User: What surface does this antibody Fv cover on the DUF218 domain-containing protein from Corynebacterium sp. 13CS0277?
Target: MRPLVILGCKTEGHRPGPALERRLKAALPYALDGRVVVVSGRDEAPIMADWLIARGVDPQHIRQDNRATSTNENLENSLHLATPPWLVVTSDFHAPRVKMWAAHHSLDVEVLTAPTPKRRIPVLYGREILAVVHSTARMAWRRYRRERE
Starting Fv: VH: DVQLQESGPSLVKPSQTLSLTCSVTGDFSDDFAWSWIRKFPGNRLEYMGFVNYLGKAYYNPSLKSRISITRDTSKNQYYLDLNSVTTEDTATYYCANGLFDYWGQGTLVTVSA VL: DIVLTQSPATLSVTPGNSVSLSCRASQSVGNLLHWYQQKSHESPRLLIKYATELMSGIPSRFSGSGSGTDFTLSINSVETEDFGMYFCQQATIKNSTFGGGTKLEIK

Structure prediction before any mutation:
């Protein structure tokens, strides 16, 4: 079975924030299949693991990346924990940036998305447009630097 | 927070089915998994199994053919059935959540003729 | 089945002294080891999860250490409220098992 990689986002104290909870709910049916589950995000991964274990996911199958602070790091760090191909869970508004970074690393992934409430669509998609521009500039800079080395 | 309470008979005759209910109240999610644990005289604890939100259950192999753990989502109730009991099934029965940070108060069940 | 052996079976201590309780697994459980306290007429109370993580609301005099097969629960400066039973649990979801317990008693 393909490993399940769940990308973290904002928490509220010791609990997932609303977007993270929607990701975890979308992931839960796949996490209950007995596959390897990677939870990725600094200070988010332990909260995600506990949320899944409370709902019957086997803690022996959960692997935590508690260091990643960006989408790029989520994917890079998860490579040390599970071998592609992956099922990657993220929010629908975030999926394009995940696909960009996966293509950059030549990772074989299928992205599963958690839906966004209608009232949040303009704000969250607006933020992602800006983040895509920033990620594109970072990828171009990394390629420029590598070519001149 | 979450509160769990076990209920059912305190006395069951040998060969009968022991049936217990775990009722859950408070700030819980309908997708939690719920476990059953028992404590024998002499302070030995035994994990019995759990049920997830899809109604799929996993059982301790030592109990495999005698145990059934089920749920009724509409009532927020979780059930334990243990068939063909003997005096060795006399124990205090607990329900708990999947992280084991919430436990019921326990109910003593005596199996005696 | 993974067998957890707790020792000693009974530990007598004067309040103010420190104690350590042992739990040994028959095969490696990684860090999937929890510690519980149970007082008379009460439900088990989770003290430490994943071998070392102190639960919220548990006094800092409690600590856990170990991994793999050998685990220790330590209580610095035992207080009168600490007397009771202590259990370890290996927390695999399909076939979790508990240790036999250590009774912590006064003197």
């Amino acid at each position: 079975m393909r490993p399940l990689v769940i990308l973290g986002c904002k928490t509220e104290g010791h609990r997932p924030g609303p977007a993270l909870e929607r990701r975890l709910k979308a992931a839960l049916p796949y996490a209950l299949d007995g596959r390897v589950v990677v939870v990725s995000g600094r200070d988010e991964a332990p909260i995600m693991a506990d949320w899944l274990i409370a709902r019957g996911v086997d803690p022996q199958h959960i692997r935590q990346d508690n260091r990643a602070t960006s989408t790029n790091e989520n994917l890079e760090n998860s490579l040390h924990l599970a071998t592609p191909p992956w099922l990657v869970v993220t929010s629908d508004f975030h999926a394009p940036r995940v696909k960009m970074w996966a293509a950059h690393h030549s990772l074989d992934v299928e992205v599963l998305t958690a839906p966004t409430p209608k009232r949040r669509i303009p704000v969250l998609y607006g933020r992602e447009i800006l983040a895509v521009v920033h990620s594109t500039a970072r990828m171009a800079w990394r390629r420029y630097r590598r070519e001149r080395e | 927070d979450v509160q769990l309470q076990e209920s059912g008979p305190s006395l069951v005759k040998p060969s009968q089915t022991l049936s217990l209910t775990c009722s859950v109240t408070g700030d819980f999610s309908d997708d939690f998994a719920w476990s059953w644990i028992r404590k024998f005289p002499g302070n030995r604890l035994e994990y019995m199994g759990f049920v997830n939100y899809l109604g799929k259950a996993y059982y301790n192999p030592s109990l495999k053919s005698r145990i059934s753990i089920t749920r009724d989502t509409s009532k927020n109730q979780y059930y334990l059935d243990l068939n063909s009991v003997t005096t060795e099934d006399t124990a205090t029965y607990y329900c708990a959540n999947g992280l084991f940070d919430y436990w019921g108060q326990g109910t003593l069940v005596t199996v005696s003729a | 089945d993974i067998v957890l052996t707790q020792s000693p079976a009974t530990l007598s201590v004067t309040p103010g002294n420190s104690v350590s309780l042992s739990c040994r697994a028959s095969q490696s459980v990684g860090n999937l080891l929890h510690w519980y306290q149970q007082k008379s007429h009460e439900s088990p109370r989770l003290l430490i999860k994943y071998a070392t993580e102190l639960m919220s609301g548990i006094p800092s005099r409690f600590s856990g250490s170990g991994s793999g097969t050998d685990f220790t629960l330590s209580i610095n400066s035992v207080e009168t409220e600490d007397f009771g039973m202590y259990f370890c649990q290996q927390a695999t979801i399909k076939n979790s098992t508990f240790g036999g317990g250590t009774k912590l008693e006064i003197k």

Advisor: It covers helices and a connecting loop, with hydrophobic L28, L32, I53 and A54 beside charged D50, R55 and D58. All structures and outcomes here are computed, not measured, and real binding may differ. Target residues have no prefix; H: and L: mark the antibody's heavy and light chains, each numbered sequentially.

User: With the starting Fv as the baseline, what is the net effect of H:Y53R/H:L54F?

Advisor: A large predicted loss in binding. H:Y53 in CDR-H2 rests against L28 and L32, whereas arginine only grazes L28. H:F54 gains packing on P29 and L32, apparently too little to offset replacing a ring with a charge on this hydrophobic patch.

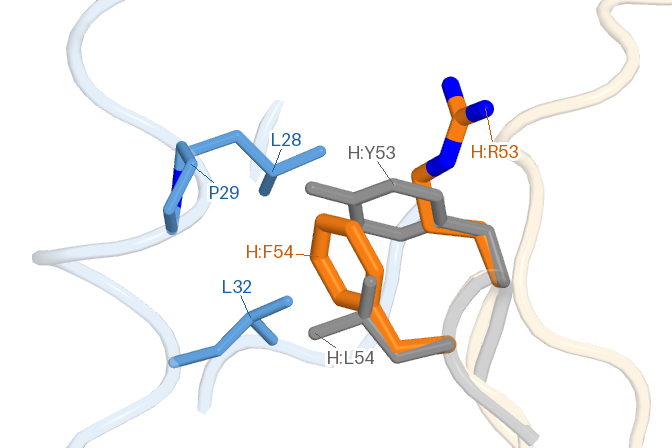
H:Y53R/H:L54F near L28, P29 and L32, with old side chains gray, new ones orange and target residues blue. Each close-up shows one of several predicted models, with close polar atoms joined by dashes; the text follows the consensus of the predictions, so the two can differ.

User: Good or bad for binding: H:D31E/L:L32A/L:T92H?

Advisor: Neither, as modelled, so the baseline stays. In CDR-H1, glutamate reaches K25 but drops the salt bridge to R55. L:A32 lets go of P59 and Q60, which L:H92 only brushes. New packing elsewhere, on D50, A54 and G56, may compensate.

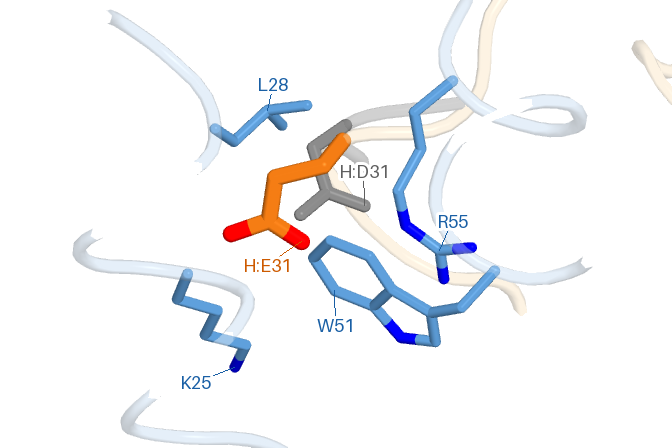
H:D31E among K25, L28, W51 and R55.

User: Does H:G98K/L:Y50F/L:T92A cost any binding?

Advisor: No, predicted binding holds, and the baseline is unchanged. The lysine settles against A54, L:F50 remains marginal near D50, and L:A92 loosens from Q60. Contacts with G56 and D58 pass from L:I93 to H:F50 and L:K94, suggesting an even trade.

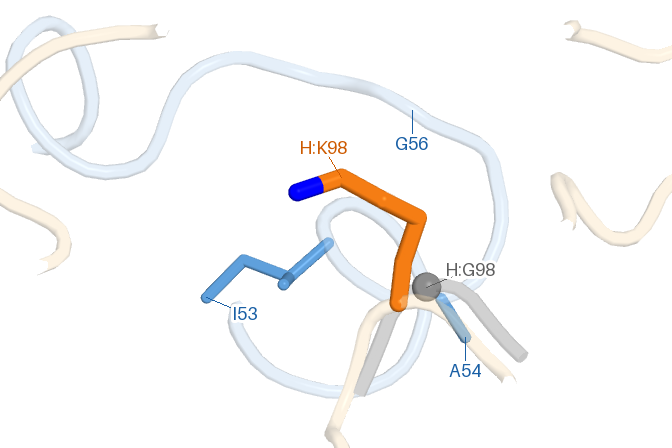
H:G98K beside I53, A54 and G56.

User: Does H:S29T/H:G98F/H:L99F leave the target bound more firmly?

Advisor: No, less firmly in the prediction. H:T29 gains a hydrogen bond to R55, and both CDR-H3 phenylalanines reach I53, but H:F99 lacks leucine's contacts with D50 and A54. Two rings may fit this helix less well than glycine and leucine.

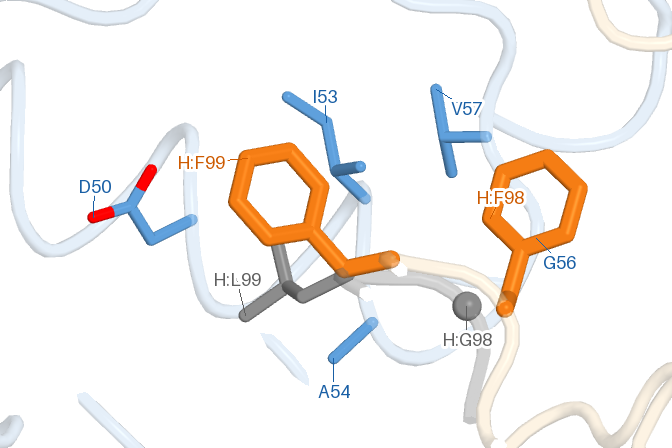
H:G98F/H:L99F near D50, I53, A54 and G56.

User: What is the net effect of H:A33E/H:L99V?

Advisor: A large computed loss. In the baseline, H:A33 hydrogen-bonds to A54 through their backbones, and H:L99 lies against D50, I53 and A54. The mutant cannot be placed reliably, so crowding by glutamate and valine's shorter reach are only possible explanations.

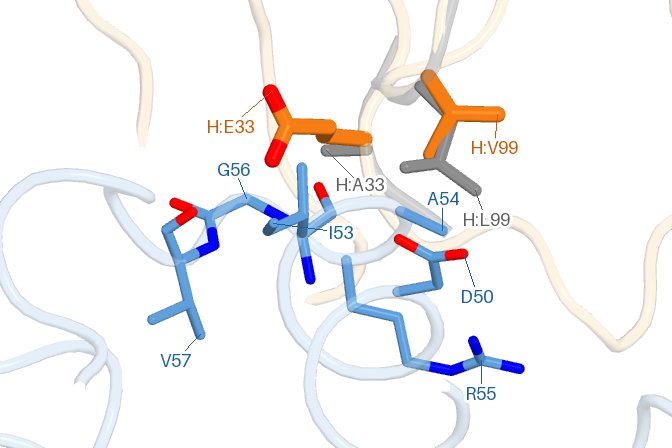
H:A33E/H:L99V laid onto the earlier pose, near D50, I53, A54 and R55.

User: Is L:T92G/L:I93L good or bad for binding?

Advisor: Good, by prediction, and this mutant becomes the baseline. Glycine gives up threonine's packing on Q60, but leucine keeps the G56 and D58 contacts and adds a backbone hydrogen bond to D58. L:N95 also gains a hydrogen bond to Q60. Removing two beta-branched residues may let CDR-L3 settle more comfortably.

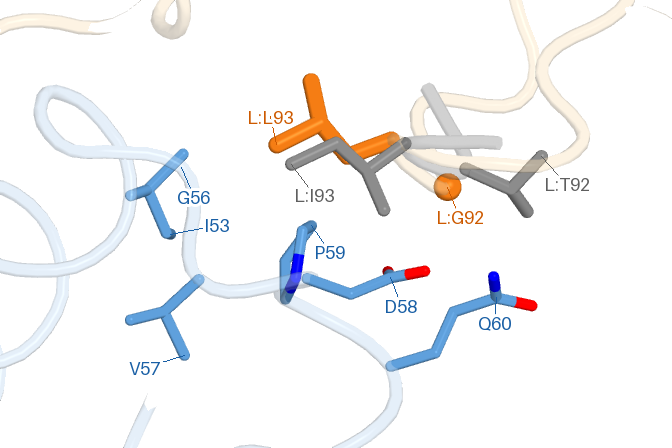
L:T92G/L:I93L along G56, D58, P59 and Q60.

User: Is there a cost to H:D27T/L:L32Q/L:L93D?

Advisor: Yes, binding is expected to fall. L:Q32 leaves P59 and Q60, and L:D93 abandons G56 and D58 for Q60, perhaps repelled by D58. New hydrogen bonds elsewhere apparently do not compensate. Neither H:D27 nor its replacement makes lasting contact.

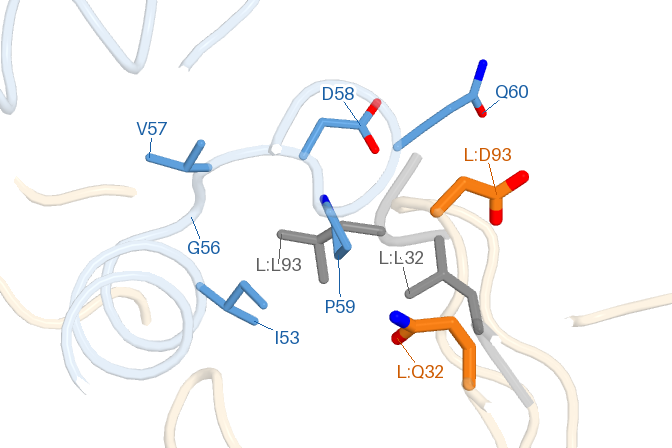
L:L32Q/L:L93D near G56, D58, P59 and Q60.

User: Does H:G98I/L:K94R hold the target more firmly than the baseline?

Advisor: No, far less firmly, as modelled. H:G98 skims I53 and A54, and L:K94 makes a backbone hydrogen bond to D58. Isoleucine may strain CDR-H3, but the mutant has no dependable pose, so contacts cannot assign blame.

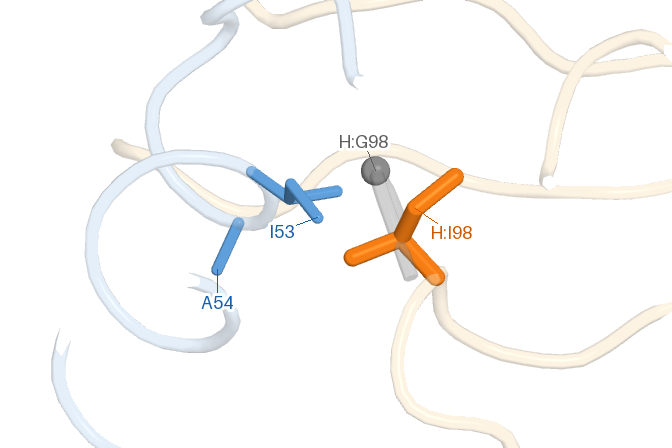
H:G98I beside I53 and A54.

User: On balance, what does H:D31W/H:F32D/L:G92Y do?

Advisor: It sharply lowers predicted binding. Tryptophan leaves R55 for K25 and L28, while H:D32 takes over the salt bridge at the expense of aromatic packing on R55. L:Y92 meets Q60, but L:L32 loses P59 and Q60, and L:L93 loses G56. The lost packing may outweigh the gains.

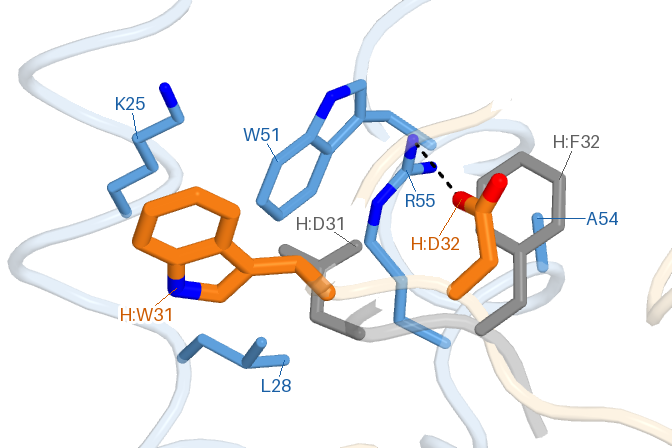
H:D31W/H:F32D among K25, L28, A54 and R55.

User: Good or bad: H:S29R/L:L32Y?

Advisor: Very bad, in the prediction. Where serine only grazes R55, arginine brings a like charge close. The CDR-L1 tyrosine keeps leucine's packing and hydrogen-bonds to the backbone of P59 and I62, but L:N95 loses its bond to Q60. Repulsion and that loss may both contribute.

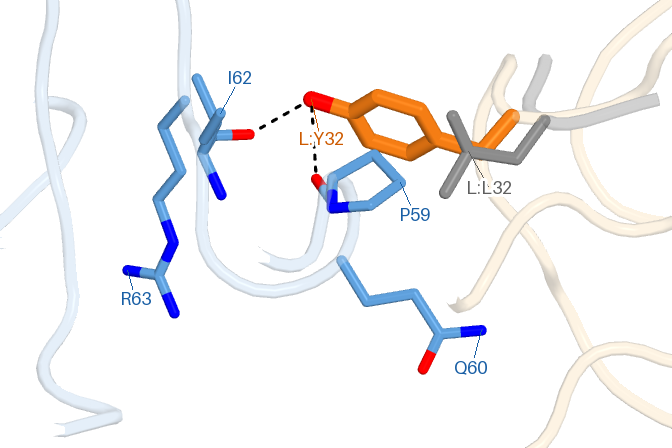
L:L32Y near P59, Q60, I62 and R63.

User: Does H:D27R/H:A33G cost anything?

Advisor: Yes, much of the computed binding is lost. H:D27 has no stable contact, whereas H:A33 bonds to A54 and leans on R55. Glycine could loosen that anchor, though the mutant's pose is too uncertain to tell.

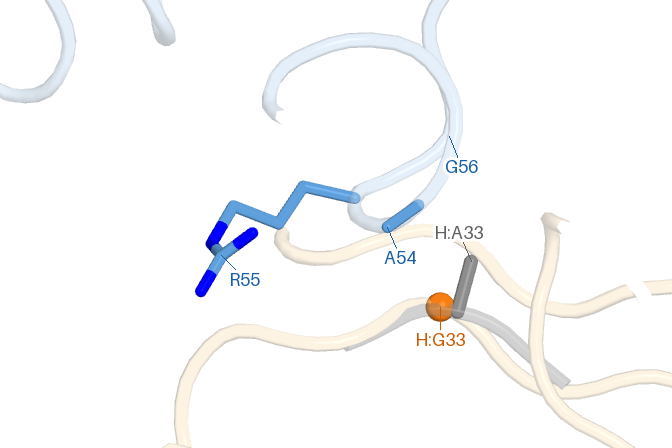
H:A33G beside A54, R55 and G56.

User: Is the target held more firmly with H:S29V/H:N52D/L:K94R?

Advisor: Yes, more firmly by prediction, making this the new baseline. L:R94 keeps the backbone bond to D58, packs against D58 and H61, and hydrogen-bonds to the backbone of target L32, plausibly helped by its long, donor-rich side chain. H:D52 closes on L32, while H:V29 makes no lasting contact. H:D31 swaps its R55 salt bridge for a backbone hydrogen bond, and H:Y53 also bonds to R55. No mutation can be credited alone, and L:K94R also appears in the poor H:G98I mutant.

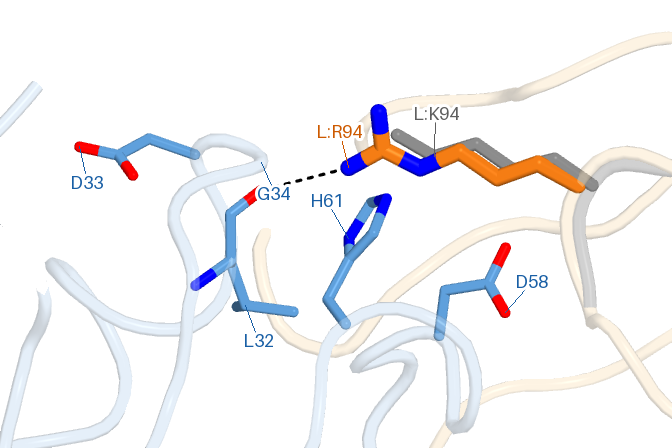
L:K94R among L32, D33, G34, D58 and H61.

User: What is the net effect of H:F32G/L:N95P?

Advisor: A net loss in modelled binding. Glycine removes the ring lying against A54 and R55, and proline cannot make asparagine's hydrogen bond to Q60. L:L93 also loses its bond to D58. Salt bridges form to R55 and D58 but seem insufficient.

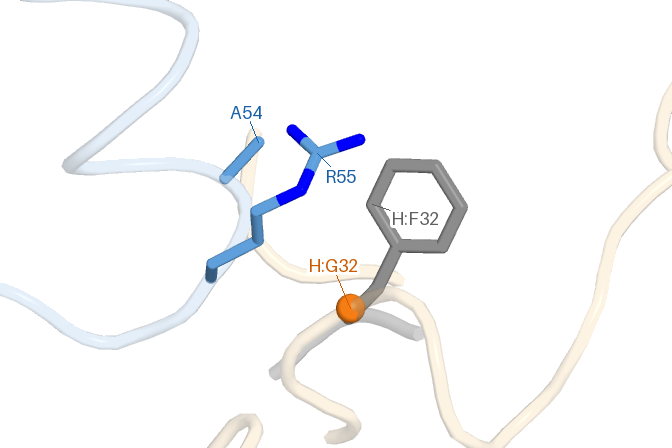
H:F32G beside A54 and R55.

User: Is H:Y53S/L:L93I good or bad?

Advisor: Very bad, as predicted. Serine loses tyrosine's hold on L28, L32 and R55, isoleucine loses G56, D58 and P59, and the pose shifts. Since L:I93 makes contact in the starting Fv, the missing ring is the likelier cause, though it is not tested alone.

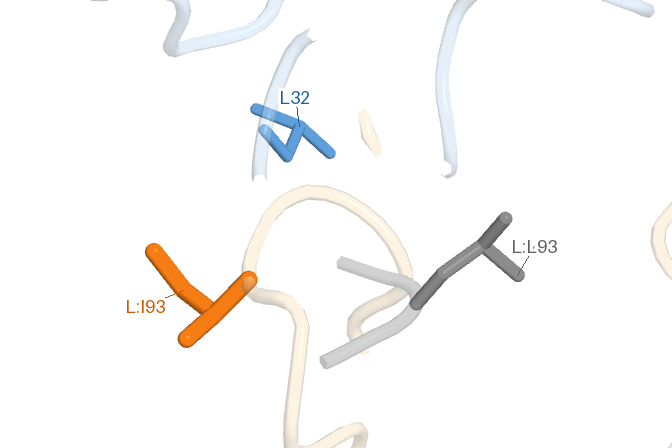
L:L93I with target L32, the old binder laid onto the new pose.

User: Which design is best overall?

Advisor: The one carrying H:S29V/H:N52D/L:T92G/L:I93L/L:K94R. Its predicted binding is far better than the starting Fv's, and its interface is modelled with confidence.
Final Fv: VH: DVQLQESGPSLVKPSQTLSLTCSVTGDFVDDFAWSWIRKFPGNRLEYMGFVDYLGKAYYNPSLKSRISITRDTSKNQYYLDLNSVTTEDTATYYCANGLFDYWGQGTLVTVSA VL: DIVLTQSPATLSVTPGNSVSLSCRASQSVGNLLHWYQQKSHESPRLLIKYATELMSGIPSRFSGSGSGTDFTLSINSVETEDFGMYFCQQAGLRNSTFGGGTKLEIK

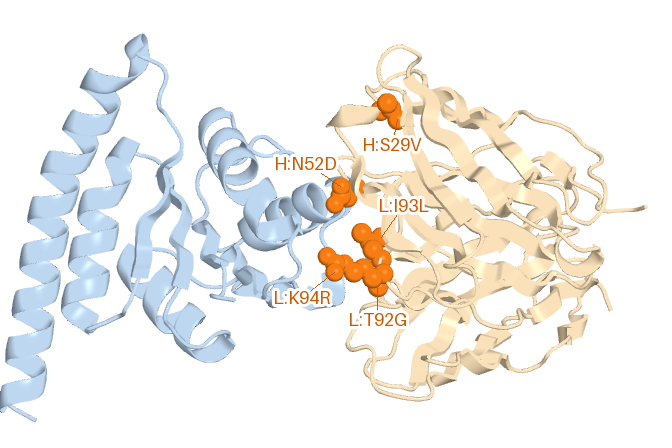
The final complex, with the target pale blue, the binder pale orange and side chains differing from the start as orange spheres.

User: What does this target want from a binder?

Advisor: The predictions favor hydrophobic packing supported by backbone hydrogen bonds, although every mutant combines changes, so individual roles are inferred. On the heavy chain, that means aromatic H:Y53 over L28 and L32, aromatic H:F32 and small H:A33 against A54 and R55, and aliphatic H:L99 along D50, I53 and A54.

On the light chain, they favor L:L32 against P59 and Q60, flexible L:G92 beside L:L93 on the G56–D58 loop, long, basic L:R94 near D58 and H61, and polar L:N95 for Q60. L:K49 and L:Y50 supply a salt bridge and a hydrogen bond to D50.

They disfavor mutants that remove the rings of H:F32 or H:Y53, replace H:A33, put bulky hydrophobic residues at H:G98, or bring like charges near R55 or D58. Extra salt bridges do not appear to make up for lost packing and hydrogen bonds.